Researcher: How does a small helical binder grip a surface where oily, aromatic side chains lie among charged ones, covering the first kind without stranding the second? The target here is a bacterial plasmid stabilization protein.

Its sequence: MKARFIAPASLEPDEAVTYYEHQLPGLGYRFFRETSISIERILFMPDAWPKVGERTRRCMLKGFPYALFYVQEQQEILVTAVAHLHRDPEHYRNRIE

The 80-residue starting binder: SEEEELIALLKAGDSSIKTKKRILELAGSVMKKAGKKVIRMVVKKFLSDSENIKDPKAKRKFRASVLRKAMAVLANAQSQ

Here is the predicted structure of the unmutated complex.
Amino acid sequence: MKARFIAPASLEPDEAVTYYEHQLPGLGYRFFRETSISIERILFMPDAWPKVGERTRRCMLKGFPYALFYVQEQQEILVTAVAHLHRDPEHYRNRIE
Amino acid sequence: SEEEELIALLKAGDSSIKTKKRILELAGSVMKKAGKKVIRMVVKKFLSDSENIKDPKAKRKFRASVLRKAMAVLANAQSQ
Repeated sequence: MKARFIAPASLEPDEAVTYYEHQLPGLGYRFFRETSISIERILFMPDAWPKVGERTRRCMLKGFPYALFYVQEQQEILVTAVAHLHRDPEHYRNRIE
Repeated sequence: SEEEELIALLKAGDSSIKTKKRILELAGSVMKKAGKKVIRMVVKKFLSDSENIKDPKAKRKFRASVLRKAMAVLANAQSQ
């Protein structure tokens, strides 16, 4: 099983890693690492995180105010958003199925 | 092999922009089939070596570029 990002979701972490690395060297790497580890955990246990819609689940990124939103397709995890939980929730709300 | 070239360039520690660009190209090619752990190891090495960049603006730009490329590989965007 593998993970894939839809197009809007694939661009969202780019700004986050750039922002955090500018704030403190190494912090952007921590965001990247936490995102990578969270995807591995989702692939290992796709049902472990709570639903926030009919089939969309939310995995919080440890240490950051961000979450991965995802759905499970037949043979893959589809990441639908990588979003800041406290900034502009309307940005990703229509991607919660 | 490209993996051997990548390892050699990382060990040499050359901080030139040309060498950093070549390292980034090789990492992308080698990691297309690599697991996420290999990607994290390569990124950690690149960011550690960025401490050799004297110009703070160039250092930030290089680090951000490495992280954006790594996120793109993680997001599977390079297949599109």

Modeller: All the structures and outcomes here are computed predictions, untested by experiment. Each variant makes one or more swaps in the binder and is compared with the template, the best design so far.

Researcher: Does L67H, in helix 4, do anything to binding at all?

Modeller: Yes, it is predicted to weaken it. Histidine is more polar than leucine, but neither this variant nor the start docks convincingly, so no contact explains the drop.

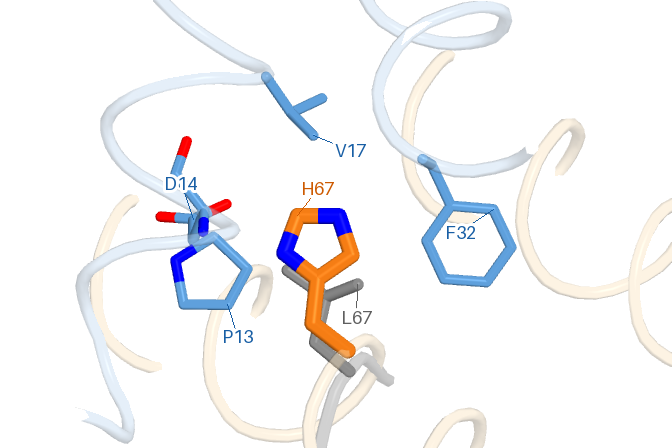
L67H with the old binder overlaid on the new pose, showing the old side chain in gray, the new in orange, and target P13, D14, V17 and F32 in blue. Here and below, any dashes link polar atoms that lie close in one sampled model; the text follows the consensus of the predictions, so the two can differ.

Researcher: Is I39R with R60H a neutral change?

Modeller: Yes, about neutral in the prediction. Helix 3 gains a positive charge and helix 4 largely loses one, but the binder's placement stays uncertain. The start remains the template.

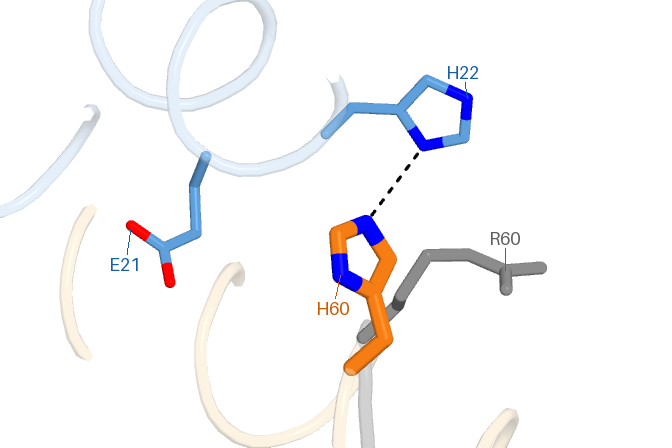
R60H beside target E21 and H22.

Researcher: How would you describe the impact of K44E?

Modeller: Negligible, as modelled. This charge reversal in helix 3 still leaves no reliable interface to interpret, and it is not kept.

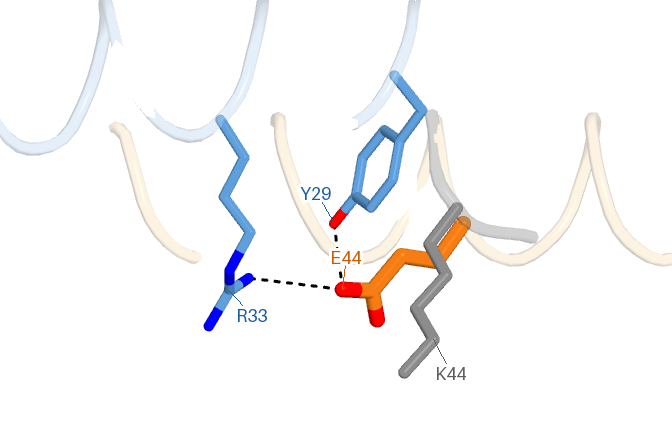
K44E with target Y29 and R33.

Researcher: Is A72T with A75L bad news for binding?

Modeller: No, predicted binding is far better, and this becomes the template. Helix 4 now has a definite seat: binder T72 hydrogen-bonds to target D14, and binder L75 rests against target F5, S10 and P13. A hydroxyl suits the carboxylate and leucine suits the nonpolar rings, though neither swap can take the credit alone.

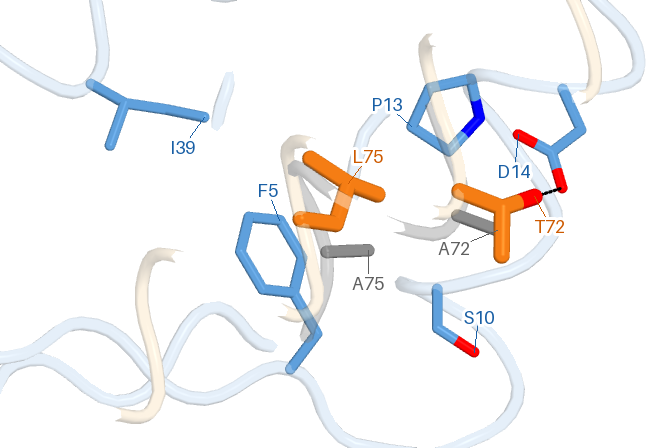
A75L and A72T among target F5, S10, P13, D14 and I39.

Researcher: Suppose L47F and R68N go in. What happens to binding?

Modeller: It is expected to fall sharply. In the template, L47 in helix 3 meets target Y29, and R68 in helix 4 lies against target D14. The variant has no dependable pose. Extra bulk at the tyrosine or lost positive charge near the aspartate could be responsible.

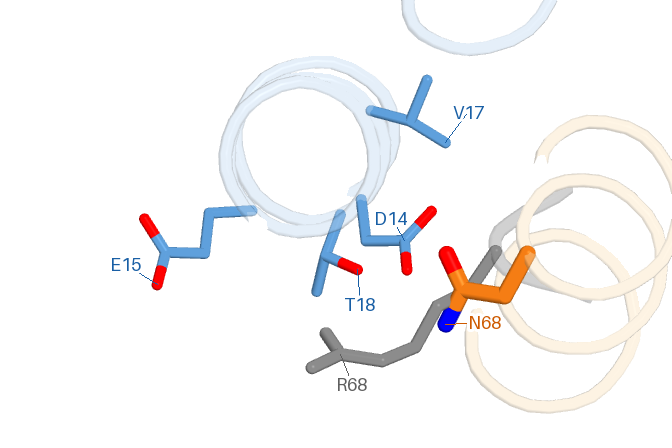
R68N near target D14, E15, V17 and T18.

Researcher: Does L67W make the binder stickier?

Modeller: No, it is modelled as far less sticky. Binder L67 nestles among target V17, E21, G28, Y29 and F32, whereas the tryptophan variant finds no clear placement. The large indole probably overfills that hollow.

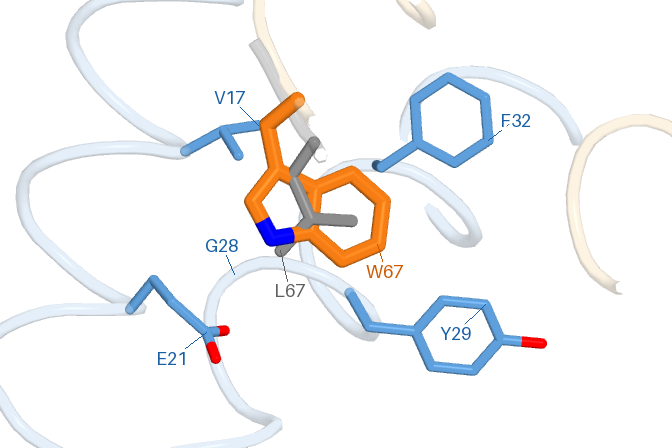
L67W amid target V17, E21, G28, Y29 and F32.

Researcher: Do A64L and S79A, both in helix 4, do anything to binding?

Modeller: Yes, they weaken it in the prediction. Binder position 64 moves from target T18 to E21, and position 79 trades its backbone hydrogen bond with target A3 for a glancing touch. Binder R40 gains a hydrogen bond to target S36, and binder R68 a salt bridge to target D14. However, binder K36, R63 and T72 lose contacts with target E40, E21 and D14, respectively.

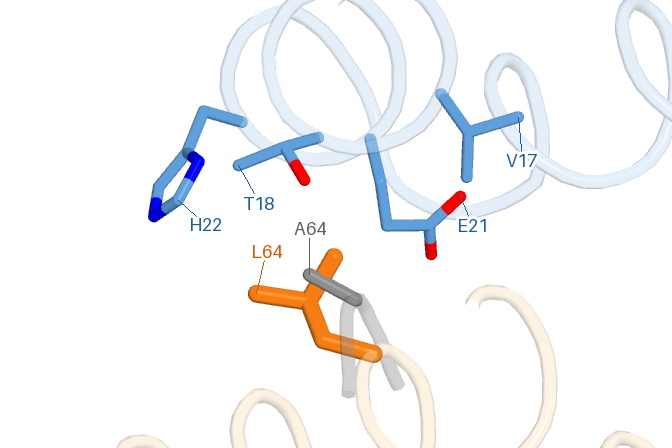
A64L with target V17, T18, E21 and H22.

Researcher: Is A64L neutral when paired with G28S?

Modeller: No, the computed effect is detrimental. Binder position 28, in helix 2, makes no lasting target contact either way. Binder L64 reaches target E21 as well as T18, and the same gains and losses appear elsewhere. That repetition suggests the larger side chain at 64 shifts the interface, although A64L is not isolated.

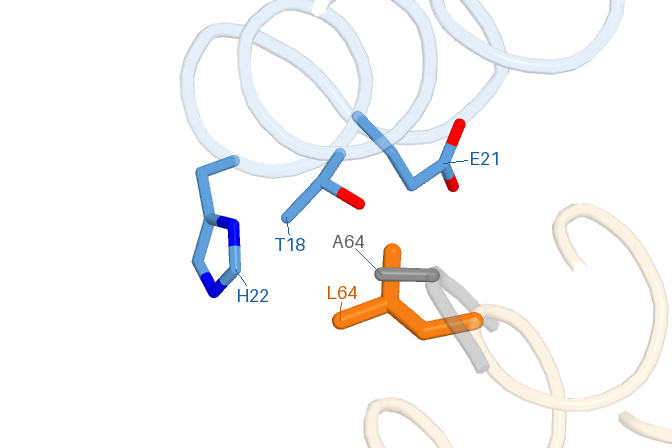
A64L beside target T18, E21 and H22.

Researcher: What is the impact of K44E together with S79A?

Modeller: Positive, according to the prediction, and both join the template. Binder K44 only grazes target Y29, while E44 lies against it and forms a hydrogen bond, as a carboxylate can with a tyrosine hydroxyl. Binder A79 keeps the backbone bond to target A3, which needs no serine side chain. The new tyrosine contact is a plausible cause, but neither swap appears alone on this template.

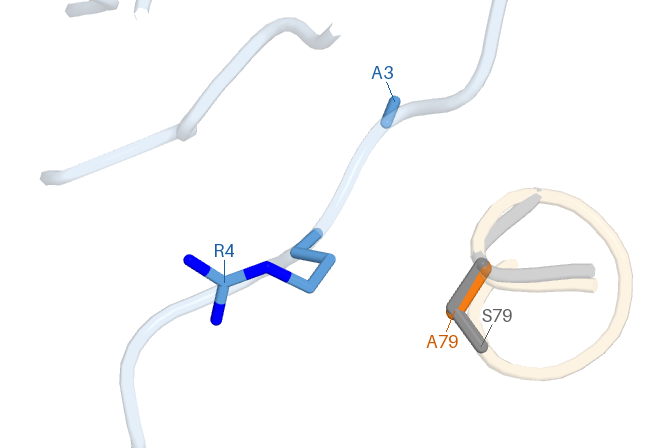
S79A next to target A3 and R4.

Researcher: Would L75E be bad news?

Modeller: Yes, predicted binding is worse. The glutamate still touches target F5 and S10, but brings negative charge close to target D14. Binder K36 also loses its salt bridge to target E40, and binder M71 its contact with target F31. Repulsion and a poorer match to the aromatic ring probably both count.

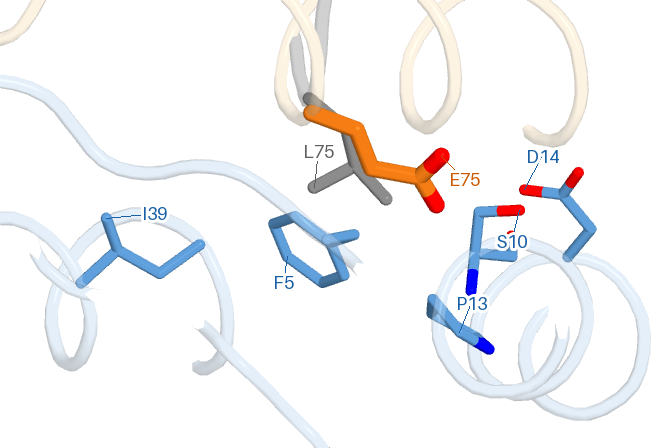
L75E among target F5, S10, P13, D14 and I39.

Researcher: What happens if V43F and T72N are introduced?

Modeller: Computed binding decreases greatly, with no trustworthy pose left. In the template, V43 in helix 3 sits against target Y29 and F32, while binder T72 bonds to target D14. Phenylalanine may crowd the rings, or asparagine may miss threonine's hydrogen-bonding geometry.

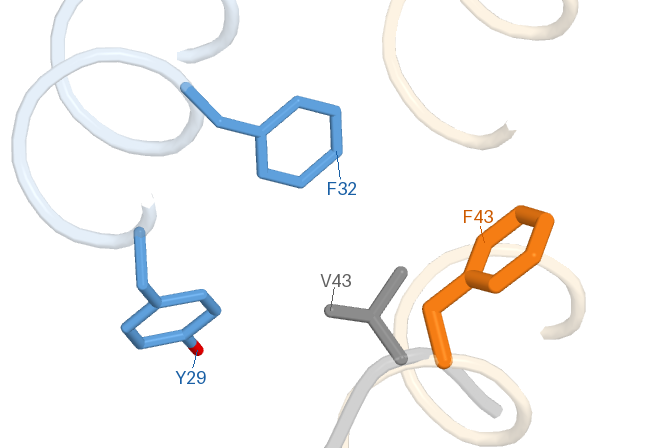
V43F with target Y29 and F32.

Researcher: Do R60S and L67N make it stickier?

Modeller: No, far less sticky by prediction, and the docking becomes uncertain. The template's R60, in helix 4, hydrogen-bonds to the backbone of target H22 and leans on H22 and P25. Serine probably cannot reach that far, while asparagine would put a polar amide into the largely nonpolar hollow that binder L67 fills.

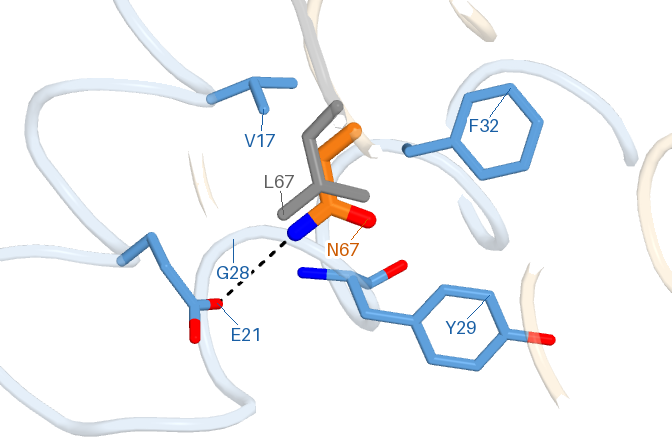
L67N amid target V17, E21, G28, Y29 and F32.

Researcher: Does R60K with A64M affect binding at all?

Modeller: Yes, it is predicted to weaken it greatly. Binder K60 still bonds to target H22, but loses the backbone bond and target P25. Binder M64 spreads from target T18 onto E21 and H22. Binder R40 gains contacts, yet binder K36, R63 and T72 lose the same ones as in the A64L variants, again suggesting trouble with bulk at 64.

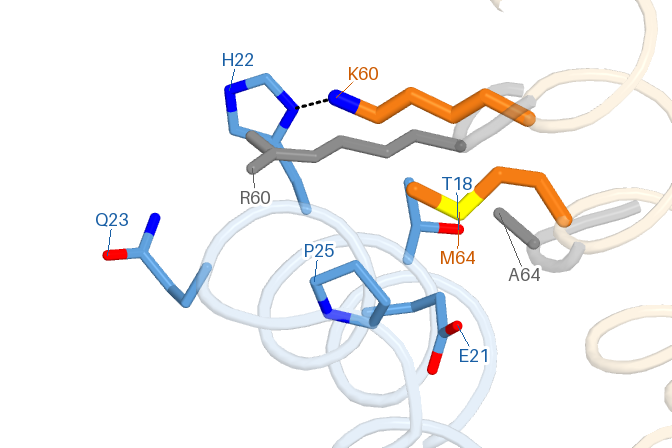
A64M and R60K near target T18, E21, H22, Q23 and P25.

Researcher: Is L67A with Q78N a neutral change?

Modeller: No, it is modelled as severely detrimental, with no settled pose. Alanine would leave the leucine's hollow underfilled. Binder Q78, near the end of helix 4, makes a backbone hydrogen bond with target A3 and touches target A3 and I39, which the shorter asparagine may do less well. Either swap could matter.

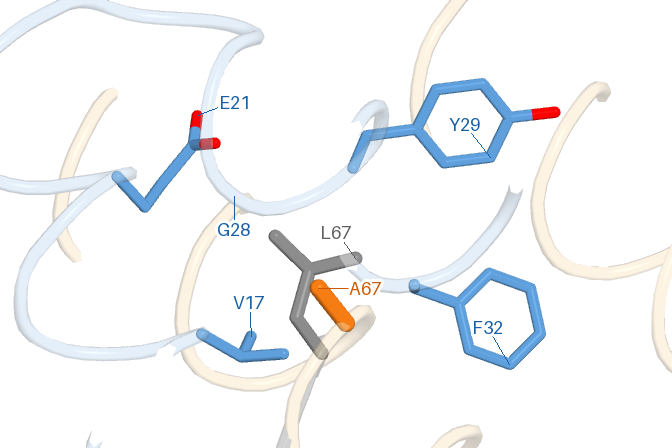
L67A with target V17, E21, G28, Y29 and F32.

Researcher: How would you describe the impact of R40K with R60M?

Modeller: Negligible in the prediction, so the template stays. In helix 3, lysine lies against the like-charged target R33 just as arginine does. Binder M60 gives up the hydrogen bond but contacts target E21, H22 and P25, so packing by a long side chain may be enough there.

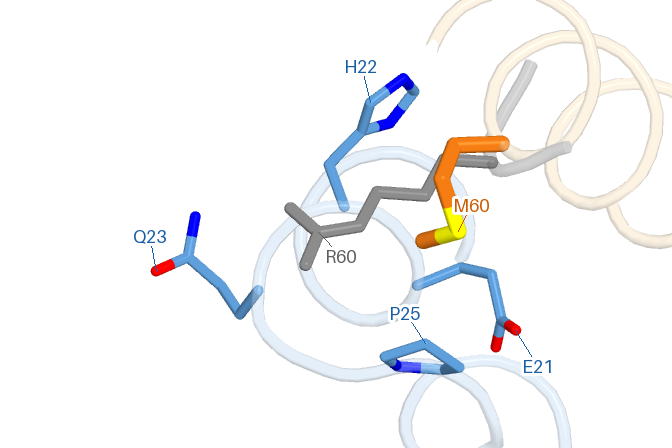
R60M beside target E21, H22, Q23 and P25.

Researcher: Is F46L bad news for the binder?

Modeller: No, it is good news for predicted binding, and it enters the template. Neither residue at this helix 3 position steadily touches the target, and binder K36 loses its packing and salt bridge with target E40. The contacts do not explain the gain.

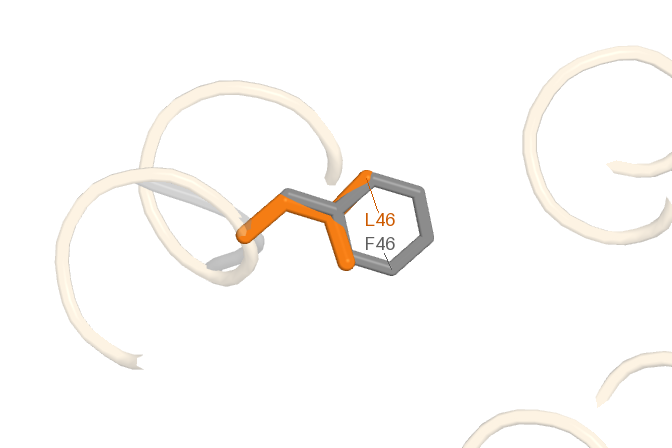
F46L, with no target residue close enough to be drawn.

Researcher: With L47M introduced, what happens to binding?

Modeller: It is expected to decrease. Methionine still meets target Y29, but binder E44 loses its hydrogen bond to that tyrosine. Binder R40 moves from target R33 to bond with target S36 and E40, and binder V43 gains target F32. The more flexible methionine may support the arrangement around the tyrosine less well.

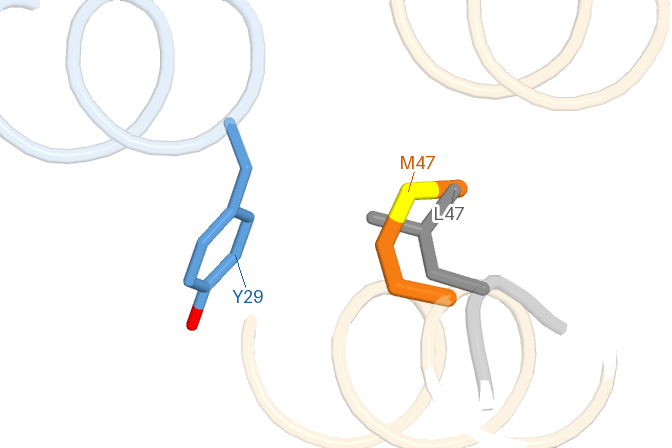
L47M next to target Y29.

Researcher: Which design comes out best overall?

Modeller: The one carrying K44E, F46L, A72T, A75L and S79A. It has a confidently modelled interface and is predicted to bind far better than the start.

Its sequence: SEEEELIALLKAGDSSIKTKKRILELAGSVMKKAGKKVIRMVVEKLLSDSENIKDPKAKRKFRASVLRKAMTVLLNAQAQ

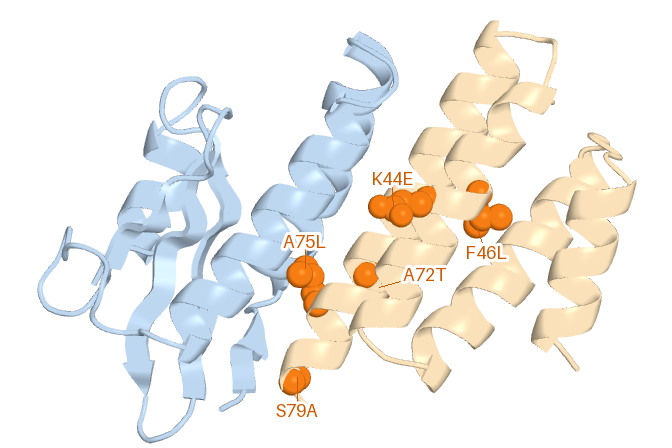
The whole final complex, with the target pale blue, the binder pale orange, and side chains that differ from the start as orange spheres.

Researcher: So what does this target want from a binder?

Modeller: The predictions favor medium-sized nonpolar side chains along binder helix 4: leucine at 67 between target V17 and Y29, and leucine at 75 against target F5 and P13. Binder M71 and L74 cover the area around target F32, though neither is varied here. Polar partners surround this core, with binder T72 at target D14, binder R68 at target D14 and T18, and binder R63 at target E21. The backbone of binder positions 78 and 79 bonds to target A3. Binder position 64 seems best kept small, and 60 long. On helix 3, the favored residues are V43, E44 and L47, gathered around target Y29, with leucine at 46 away from the interface.

In the binder, the predictions argue against tryptophan or histidine at 67, an acid at 75 and methionine at 47. Less directly, since the evidence comes from paired swaps, they also discourage small or polar residues at 67 and added bulk at 43, 47 or 64.